A protein surface rich in lysine and arginine poses an awkward problem: a binder must cover the hydrophobic side chains scattered across it without burying charges unpaired. The small ribosomal subunit protein uS17c of Cyanidium caldarium presented such a surface to an antibody Fv.

Target sequence: MSAKEIIGIVITKSLDKTAIVKTQSKSSHERYVKIIKKVKKYTVHDRENISRVGDKVIILQTRPLSKTKRWVIKSIL

Starting Fv: VH: EVQLVESGGGLVQPGGSLRLSCAASGYTFTDYILHWVRQAPGKGLEWVGYNYAGFDYTNYNEKFKGRFTISSDKSKNTAYLQMNSLRAEDTAVYYCSRDTINRGFPYWGQGTLVTVSS VL: DIQMTQSPSSLSASVGDRVTITCRASQAISRLLAWYQQKPGKAPKLLIYSASTLQTGVPSRFSGSGSGTDFTLTISSLQPEDFATYYCQESFSSSYTFGQGTKVEIK

Computed backbone of the complex, before any changes:
Amino acid sequence: MSAKEIIGIVITKSLDKTAIVKTQSKSSHERYVKIIKKVKKYTVHDRENISRVGDKVIILQTRPLSKTKRWVIKSIL
Amino acid sequence: EVQLVESGGGLVQPGGSLRLSCAASGYTFTDYILHWVRQAPGKGLEWVGYNYAGFDYTNYNEKFKGRFTISSDKSKNTAYLQMNSLRAEDTAVYYCSRDTINRGFPYWGQGTLVTVSS
Amino acid sequence: DIQMTQSPSSLSASVGDRVTITCRASQAISRLLAWYQQKPGKAPKLLIYSASTLQTGVPSRFSGSGSGTDFTLTISSLQPEDFATYYCQESFSSSYTFGQGTKVEIK
């Protein structure tokens, strides 16, 4: 199974070893939809607490699980 | 101290199979990605793939998909590279290496030589 | 896939020389670039990570610079133990691509 990697911005670090990351992708049709629906948020594991709010990061989808997807910090840009 | 020790290299005929092992110690095996990197004689480094044992996850250089399988055994702190349908061009020293987030690959094993020859 | 091109492929230099090796990525990789030194029969040794950060235990004569697509490794005063092959590596993509290497030989 291939890794899926996406780029986003850390917006919250309220929990230990956990970051909330907002994506930067846009759709060509989003001018007809509220701006907040263009944005996806991910709960991301930051084992080393290396990220900070405002960081641009690459997050890695490790493997689909039966309940939830999992994401980890791969790199800070 | 972090130590990685590869084993299982040797001489194999084309079309054959071989499983390499990378025994890891000195760190929590499930917390880090372990990479396989190879180097043909006189050539440069080539990334093969990785295993993220804590998430039971692998990723591959597209070149090797279908022939190589990366896995691990968490109870033995050991990663594996299963190579099938071997060709002469797979002759190389195979290294395992552990990355660190944003800090490259600071830990390498000594390598194990695979020779594919009739 | 990202292509990583090093220049030059080889060079000859004398002890005390300033040596510069460049690495160009086929697309922007931010600062996610590492440099390695490899001597014959040995595993690669990490020198520089995140384009410019010196790995612990690496002599200060080594330095790295760059961001985006163009990166440089500099050895300010070449020492006898620095004759080796040098590789860059990107960690931006899922392919972890190495450059082809630069062999530094004694003149």

All structures and binding outcomes described here were predicted by computation, and none came from an assay. Binder residues carry the prefix H: (heavy) or L: (light) and are numbered sequentially along each chain; unprefixed residues belong to the target. Each design was made from, and compared with, the best so far, termed the working design.

## Design 1: H:Tyr52

H:tyrosine 52, which only grazed Val72, was changed to serine. Predicted binding stayed about the same, and the replacement was not kept. Serine made no steady contact, while L:Ser94 gained a hydrogen bond to Glu5. The ring apparently contributed little in this setting.

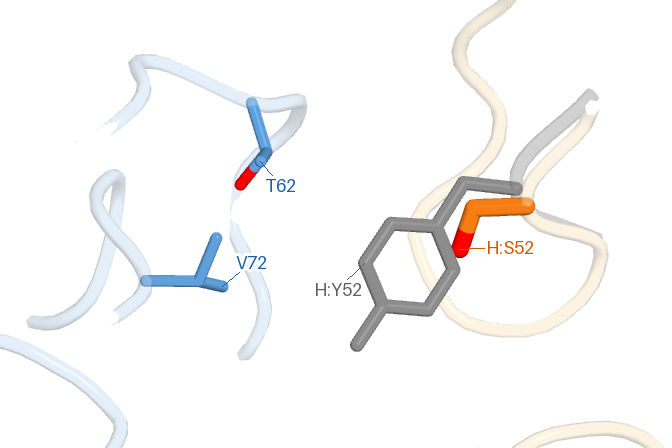
H:tyrosine 52 (old side chain, gray) to serine (new, orange), with target residues Thr62 and Val72 (blue). Only one of the repeated predictions is pictured each time, with dashes for its possible hydrogen bonds; the text goes by what most predictions agree on, which may be fewer bonds.

## Design 2: H:Asp56

H:aspartate 56, in marginal contact with Arg63, was lengthened to glutamate. The modelled binder held the target about as tightly as before, so aspartate stayed. Glutamate formed a salt bridge with Arg63, perhaps offset by the cost of desolvating both charges.

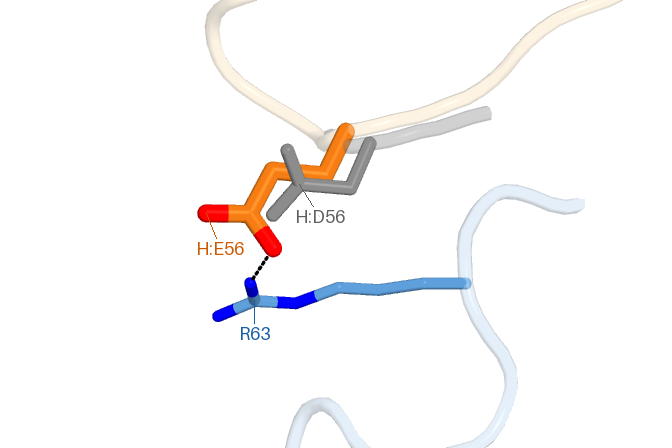
H:aspartate 56 to glutamate, with Arg63.

## Design 3: H:Asp31 and L:Leu32

H:aspartate 31 to tryptophan was paired with L:leucine 32 to isoleucine. The aspartate had held Arg47 through a salt bridge, packing and a backbone hydrogen bond; the leucine had rested against Ser75 and Leu77. The predicted effect was detrimental, and both were dropped. No reliable pose emerged to explain why.

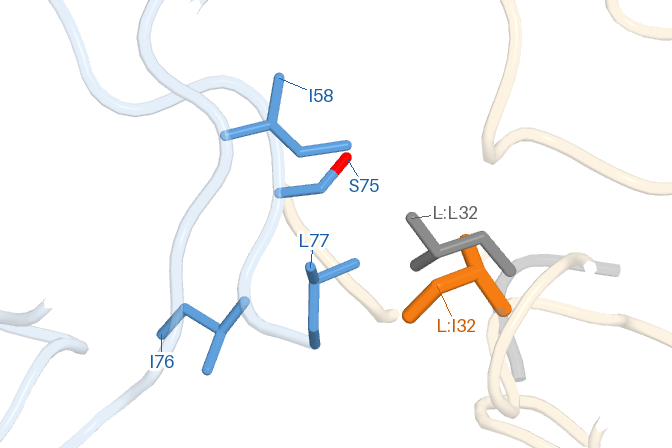
L:leucine 32 to isoleucine, with Ser75 and Leu77.

## Design 4: H:Tyr57 and L:Ser30

H:tyrosine 57 to phenylalanine accompanied L:serine 30 to tyrosine. H:Tyr57 had hydrogen-bonded to the backbone of Ser2 and Ala3 and contacted Ala3, Thr62 and Arg63; the serine had touched Leu77. The target was predicted to be bound better, and this became the working design.

H:Phe57 lay against Ala3 and Leu60, and L:Tyr30 kept Leu77 while hydrogen-bonding to Lys56, although L:Tyr96 lost its packing against Lys74. Either the hydrophobic contact with Leu60 or the longer reach to Lys56 could have been responsible.

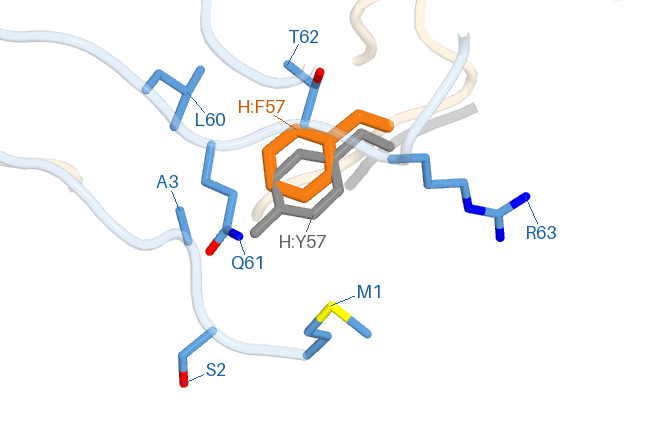
H:tyrosine 57 to phenylalanine, with Ser2, Ala3, Leu60 and Thr62.

## Design 5: H:Tyr52 and H:Ile101

H:tyrosine 52, still grazing Val72, was changed to leucine, and H:isoleucine 101, packed against Ile50, to glutamine. The prediction rated the pair strongly unfavorable, and it was discarded. The binder could not be placed reliably, so a penalty for putting a polar amide beside Ile50 remained conjecture.

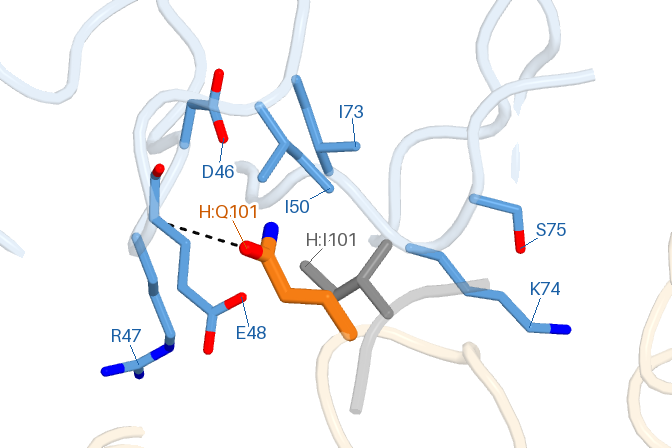
H:isoleucine 101 to glutamine, with Glu48 and Ile50.

## Design 6: H:Phe55

H:phenylalanine 55, which contacted His45, Thr62 and Val72, was reduced to valine. Binding was expected to stay about the same, and phenylalanine remained. Valine kept only Thr62, while L:Tyr96 regained Lys74, suggesting that the large ring was dispensable.

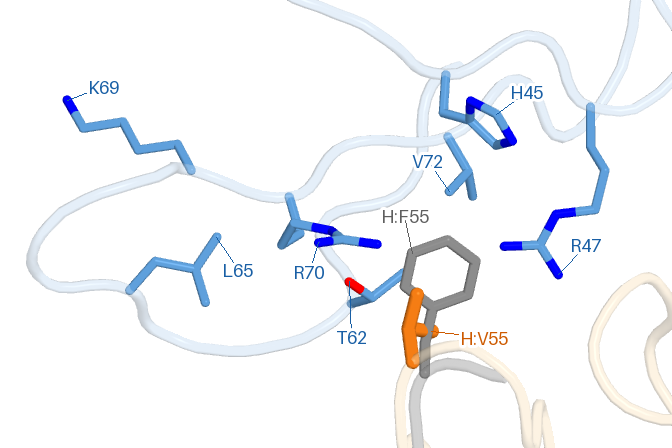
H:phenylalanine 55 to valine, with His45, Thr62 and Val72.

## Design 7: H:Gly54, L:Leu32 and L:Ser91

The replacements were H:glycine 54 to isoleucine, L:leucine 32 to isoleucine and L:serine 91 to alanine. Glycine had lacked steady contacts, leucine had covered Ser75 and Leu77, and serine had brushed Lys74 and Ser75. The modelled binder held the target more loosely and was set aside. Its pose was too uncertain to reveal a cause.

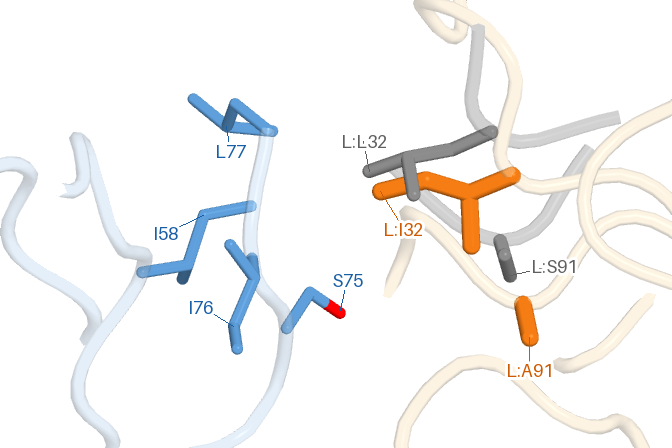
L:leucine 32 to isoleucine and L:serine 91 to alanine, with Ser75 and Leu77.

## Design 8: H:Asn102

H:asparagine 102, which packed against Ile76 and hydrogen-bonded to its backbone, was cut to alanine. The computed effect was detrimental, so asparagine stayed. No dependable pose was obtained, but a methyl group cannot form a hydrogen bond, which plausibly explained the loss.

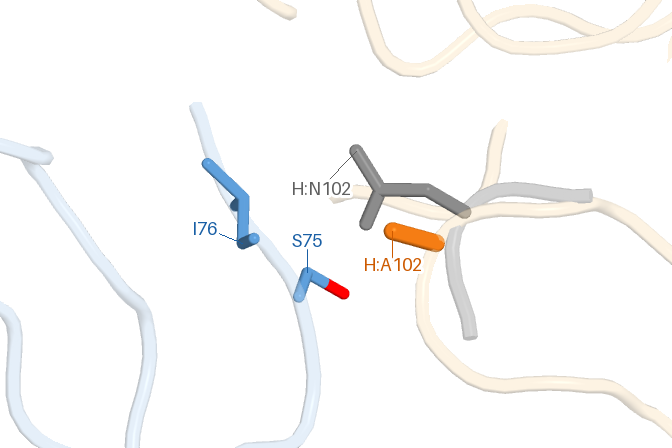
H:asparagine 102 to alanine, with Ser75 and Ile76.

## Design 9: H:Ile33

H:isoleucine 33, which had no steady target contact, was changed to phenylalanine. The target was predicted to be bound far better, and the replacement was carried forward.

The ring packed against Arg47 and Leu60, and H:Tyr52 also met Arg47. H:Asp31 traded its salt bridge and packing with Arg47 for a backbone hydrogen bond to that residue and a salt bridge with Lys17. Phenylalanine probably filled space that isoleucine could not reach. An aromatic ring suits such a mixed site, offering a flat face to arginine and a nonpolar surface to leucine.

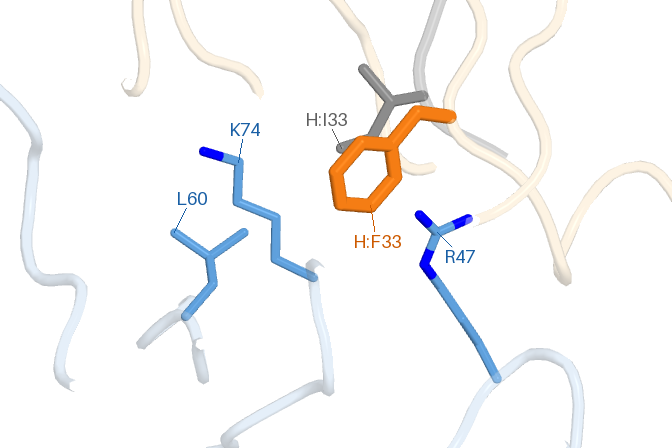
H:isoleucine 33 to phenylalanine, with Arg47 and Leu60.

## Design 10: H:Asp31, H:Phe57 and L:Ser91

H:aspartate 31 to phenylalanine, H:phenylalanine 57 to leucine and L:serine 91 to tryptophan were combined. Aspartate had bonded to Lys17 and Arg47, phenylalanine had contacted Ala3, Leu60 and Thr62, and serine had skimmed Lys74 and Ser75. The prediction was strongly unfavorable, and none was kept.

H:Phe31 packed against Arg47 but lost both polar bonds, H:Leu57 lost Ala3, and L:Trp91 gained nothing. The missing salt bridge was a plausible contributor, though not isolated.

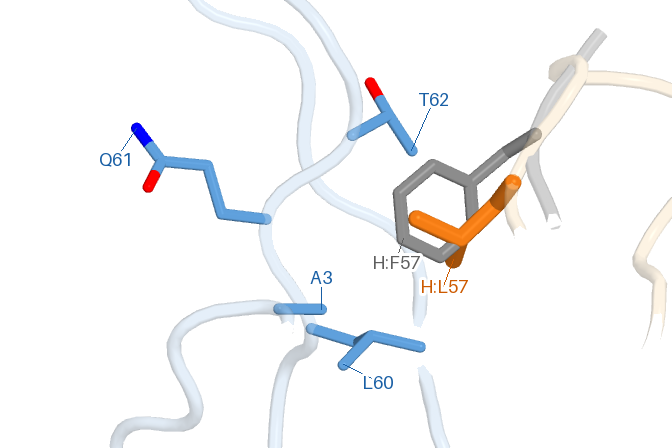
H:phenylalanine 57 to leucine, with Ala3, Leu60 and Thr62.

## Design 11: H:Phe55 and L:Ser93

H:phenylalanine 55, then against His45, Thr62, Arg70 and Val72, was changed to valine, and L:serine 93, with its backbone hydrogen bond to Lys74, to phenylalanine. Predicted binding stayed about level, and neither was adopted.

Valine shifted to Arg63 and Leu65, L:Phe93 kept the bond and added Glu5, Ile7 and Ile58, and L:Ser94 bonded to Glu5. Losses may have cancelled these gains: H:Asp99 gave up a salt bridge with Arg47, and L:Phe92 its contacts with Lys74 and Leu77.

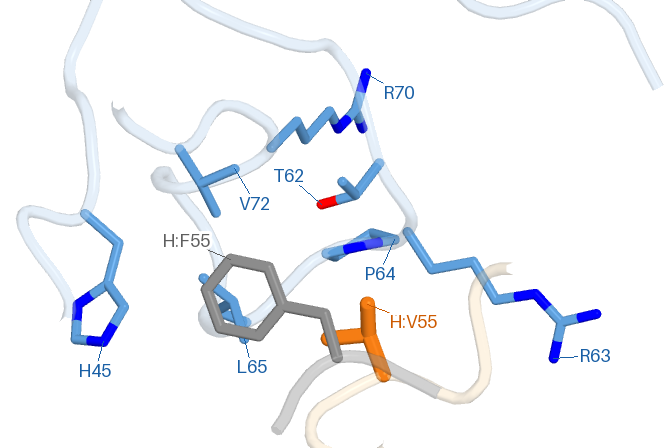
H:phenylalanine 55 to valine, with Thr62, Arg63 and Leu65.

## Design 12: H:Tyr32, L:Ser94 and L:Tyr96

H:tyrosine 32 to alanine joined L:serine 94 to glycine and L:tyrosine 96 to histidine. The tyrosines had packed against Glu48 and Lys74, respectively; serine had grazed Glu5 and Lys74. The modelled binder held on far more loosely and was rejected.

H:Ala32 only brushed Arg47, L:Gly94 remained marginal, and L:His96 had no steady contact. H:Asp31 exchanged its backbone bond to Arg47 for packing there and a bond to His45. Losing one or both tyrosines probably mattered, although glycine might also have loosened its loop.

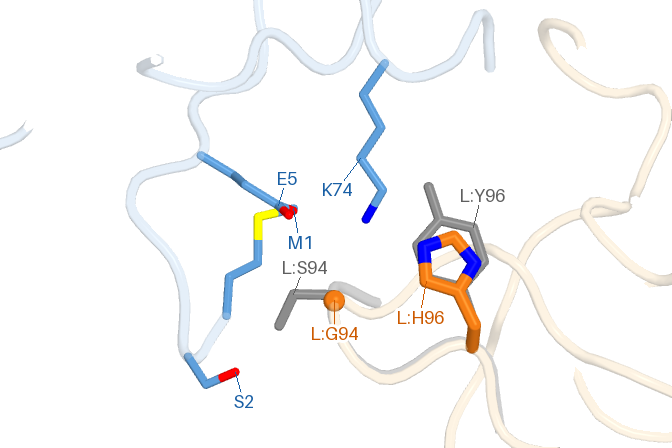
L:serine 94 to glycine and L:tyrosine 96 to histidine, with Glu5 and Lys74.

## Design 13: L:Leu32

L:leucine 32, lying against Ser75 and Leu77, was changed to glutamate. The predicted effect was detrimental, and leucine stayed. Glutamate retained only Leu77, whose hydrocarbon side chain presumably made a poor neighbor for a carboxylate.

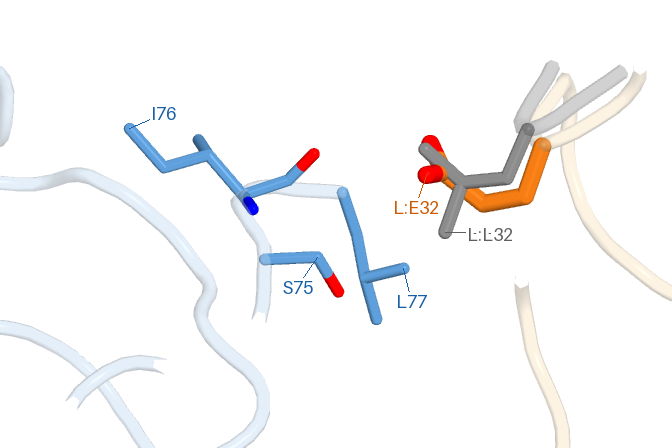
L:leucine 32 to glutamate, with Ser75 and Leu77.

## Design 14: H:Phe33, H:Phe55 and H:Asp99

This design combined H:phenylalanine 33 to leucine, H:phenylalanine 55 to tryptophan and H:aspartate 99 to glutamate. The first ring had spanned Arg47 and Leu60, and the second His45, Thr62, Arg70 and Val72; aspartate had paired with Arg47 near the like-charged Glu48. The target was predicted to be bound worse, and the working design stood.

Tryptophan kept the same partners, but leucine lost Leu60, and glutamate lost the salt bridge and merely grazed Glu48. Either loss could have caused the decline.

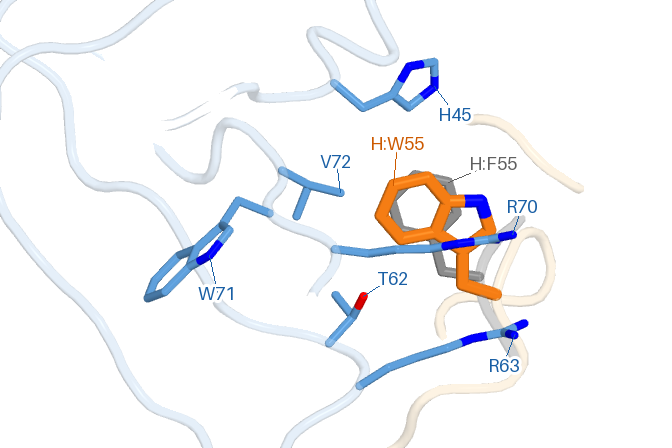
H:phenylalanine 55 to tryptophan, with His45, Thr62, Arg70 and Val72.

## Design 15: H:Tyr52, H:Gly54 and H:Phe55

One loop received H:tyrosine 52 to phenylalanine, H:glycine 54 to leucine and H:phenylalanine 55 to valine. Tyrosine had contacted Arg47 and Val72, glycine nothing steadily, and phenylalanine His45, Thr62, Arg70 and Val72. The prediction rated the set favorable, and all three entered the working design.

H:Phe52 kept both partners, H:Leu54 reached His45 and Leu65, H:Val55 met Arg63 and Leu65, and H:Lys65 packed against Met1. Since valine alone had been neutral earlier, the gain may have come from leucine and valine jointly covering Leu65, though their contributions were not isolated.

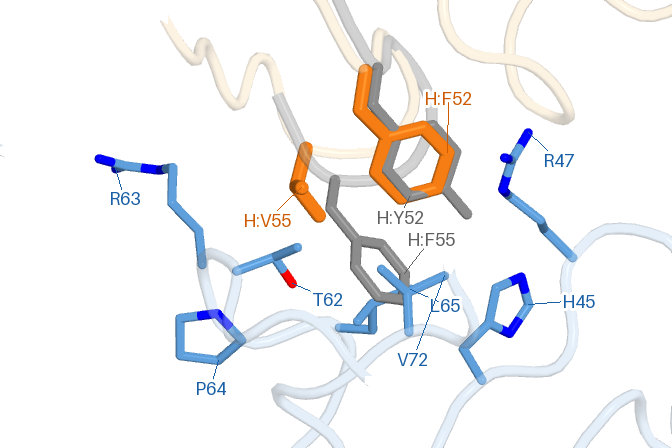
H:phenylalanine 55 to valine and H:tyrosine 52 to phenylalanine, with Arg47, Arg63, Leu65 and Val72.

## Design 16: H:Thr100 and L:Ser95

H:threonine 100, which brushed Glu48, and L:serine 95, which had no steady partner, were both changed to glycine. Binding was expected to remain similar, and neither was kept. Neither glycine gained a contact and, despite shifts elsewhere, the original side chains seemed to matter little.

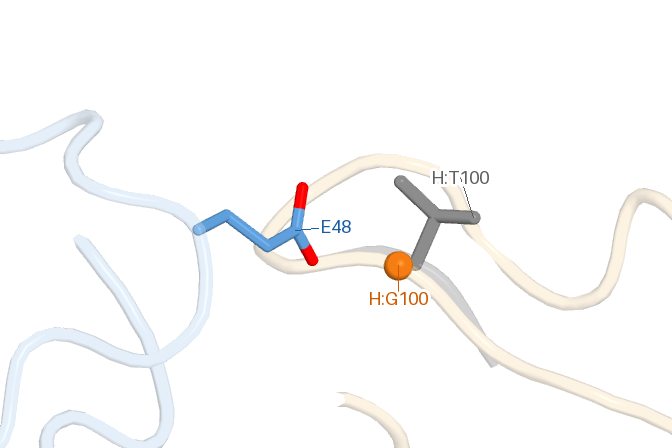
H:threonine 100 to glycine, with Glu48.

## Design 17: H:Asn102

H:asparagine 102, still packed against and bonded to Ile76, was changed to serine. The modelled binder held on about as tightly, and asparagine remained. Serine lost the packing but preserved the hydrogen bond. Elsewhere, H:Ile101 gained Ile76 and L:Leu32 gained Ser75, while the Lys56 bond and Met1 packing lapsed. The contrast with alanine suggested that the hydrogen bond was this position's main contribution.

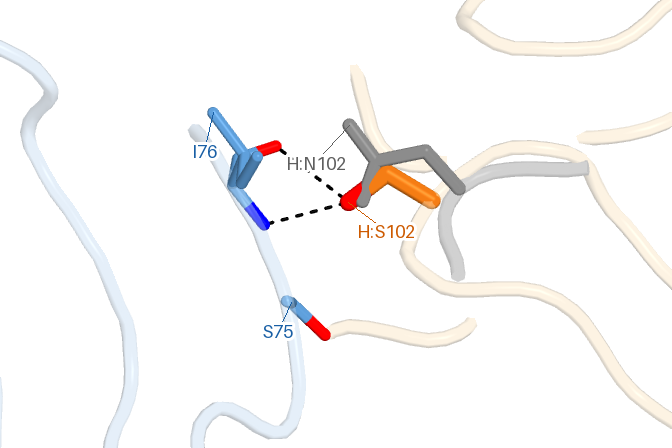
H:asparagine 102 to serine, with Ser75 and Ile76.

## The resulting interface

Design 15 was the best overall, carrying the replacements from designs 4, 9 and 15. It was predicted to bind far better than the starting Fv, with moderate confidence in the modelled interface.

Final Fv: VH: EVQLVESGGGLVQPGGSLRLSCAASGYTFTDYFLHWVRQAPGKGLEWVGYNFALVDFTNYNEKFKGRFTISSDKSKNTAYLQMNSLRAEDTAVYYCSRDTINRGFPYWGQGTLVTVSS VL: DIQMTQSPSSLSASVGDRVTITCRASQAIYRLLAWYQQKPGKAPKLLIYSASTLQTGVPSRFSGSGSGTDFTLTISSLQPEDFATYYCQESFSSSYTFGQGTKVEIK

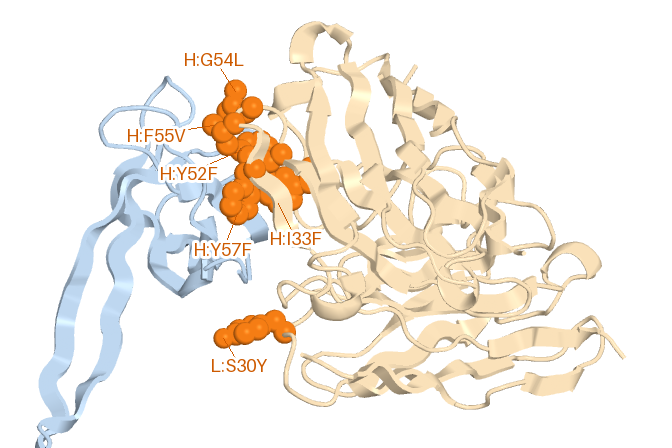
The final complex, with the target pale blue, the binder pale orange and side chains differing from the start as orange spheres.

The predictions most clearly favored an aromatic ring at H:33, spanning Arg47 and Leu60, a hydrogen-bonding side chain at H:102 for the Ile76 backbone, and leucine at L:32 against Leu77. As groups, they favored H:Phe57 with L:Tyr30, reaching Leu60 and Lys56, and the nonpolar H:Phe52, H:Leu54 and H:Val55, covering Val72 and Leu65.

They disfavored a carboxylate at L:32 and alanine at H:102. Less directly, combined replacements argued against isoleucine at L:32 and for keeping the salt bridges of H:Asp31 to Lys17 and H:Asp99 to Arg47, along with the packing of H:Tyr32, H:Ile101 and L:Tyr96. Additional contacts alone, such as a salt bridge to Arg63, did not ensure better predicted binding.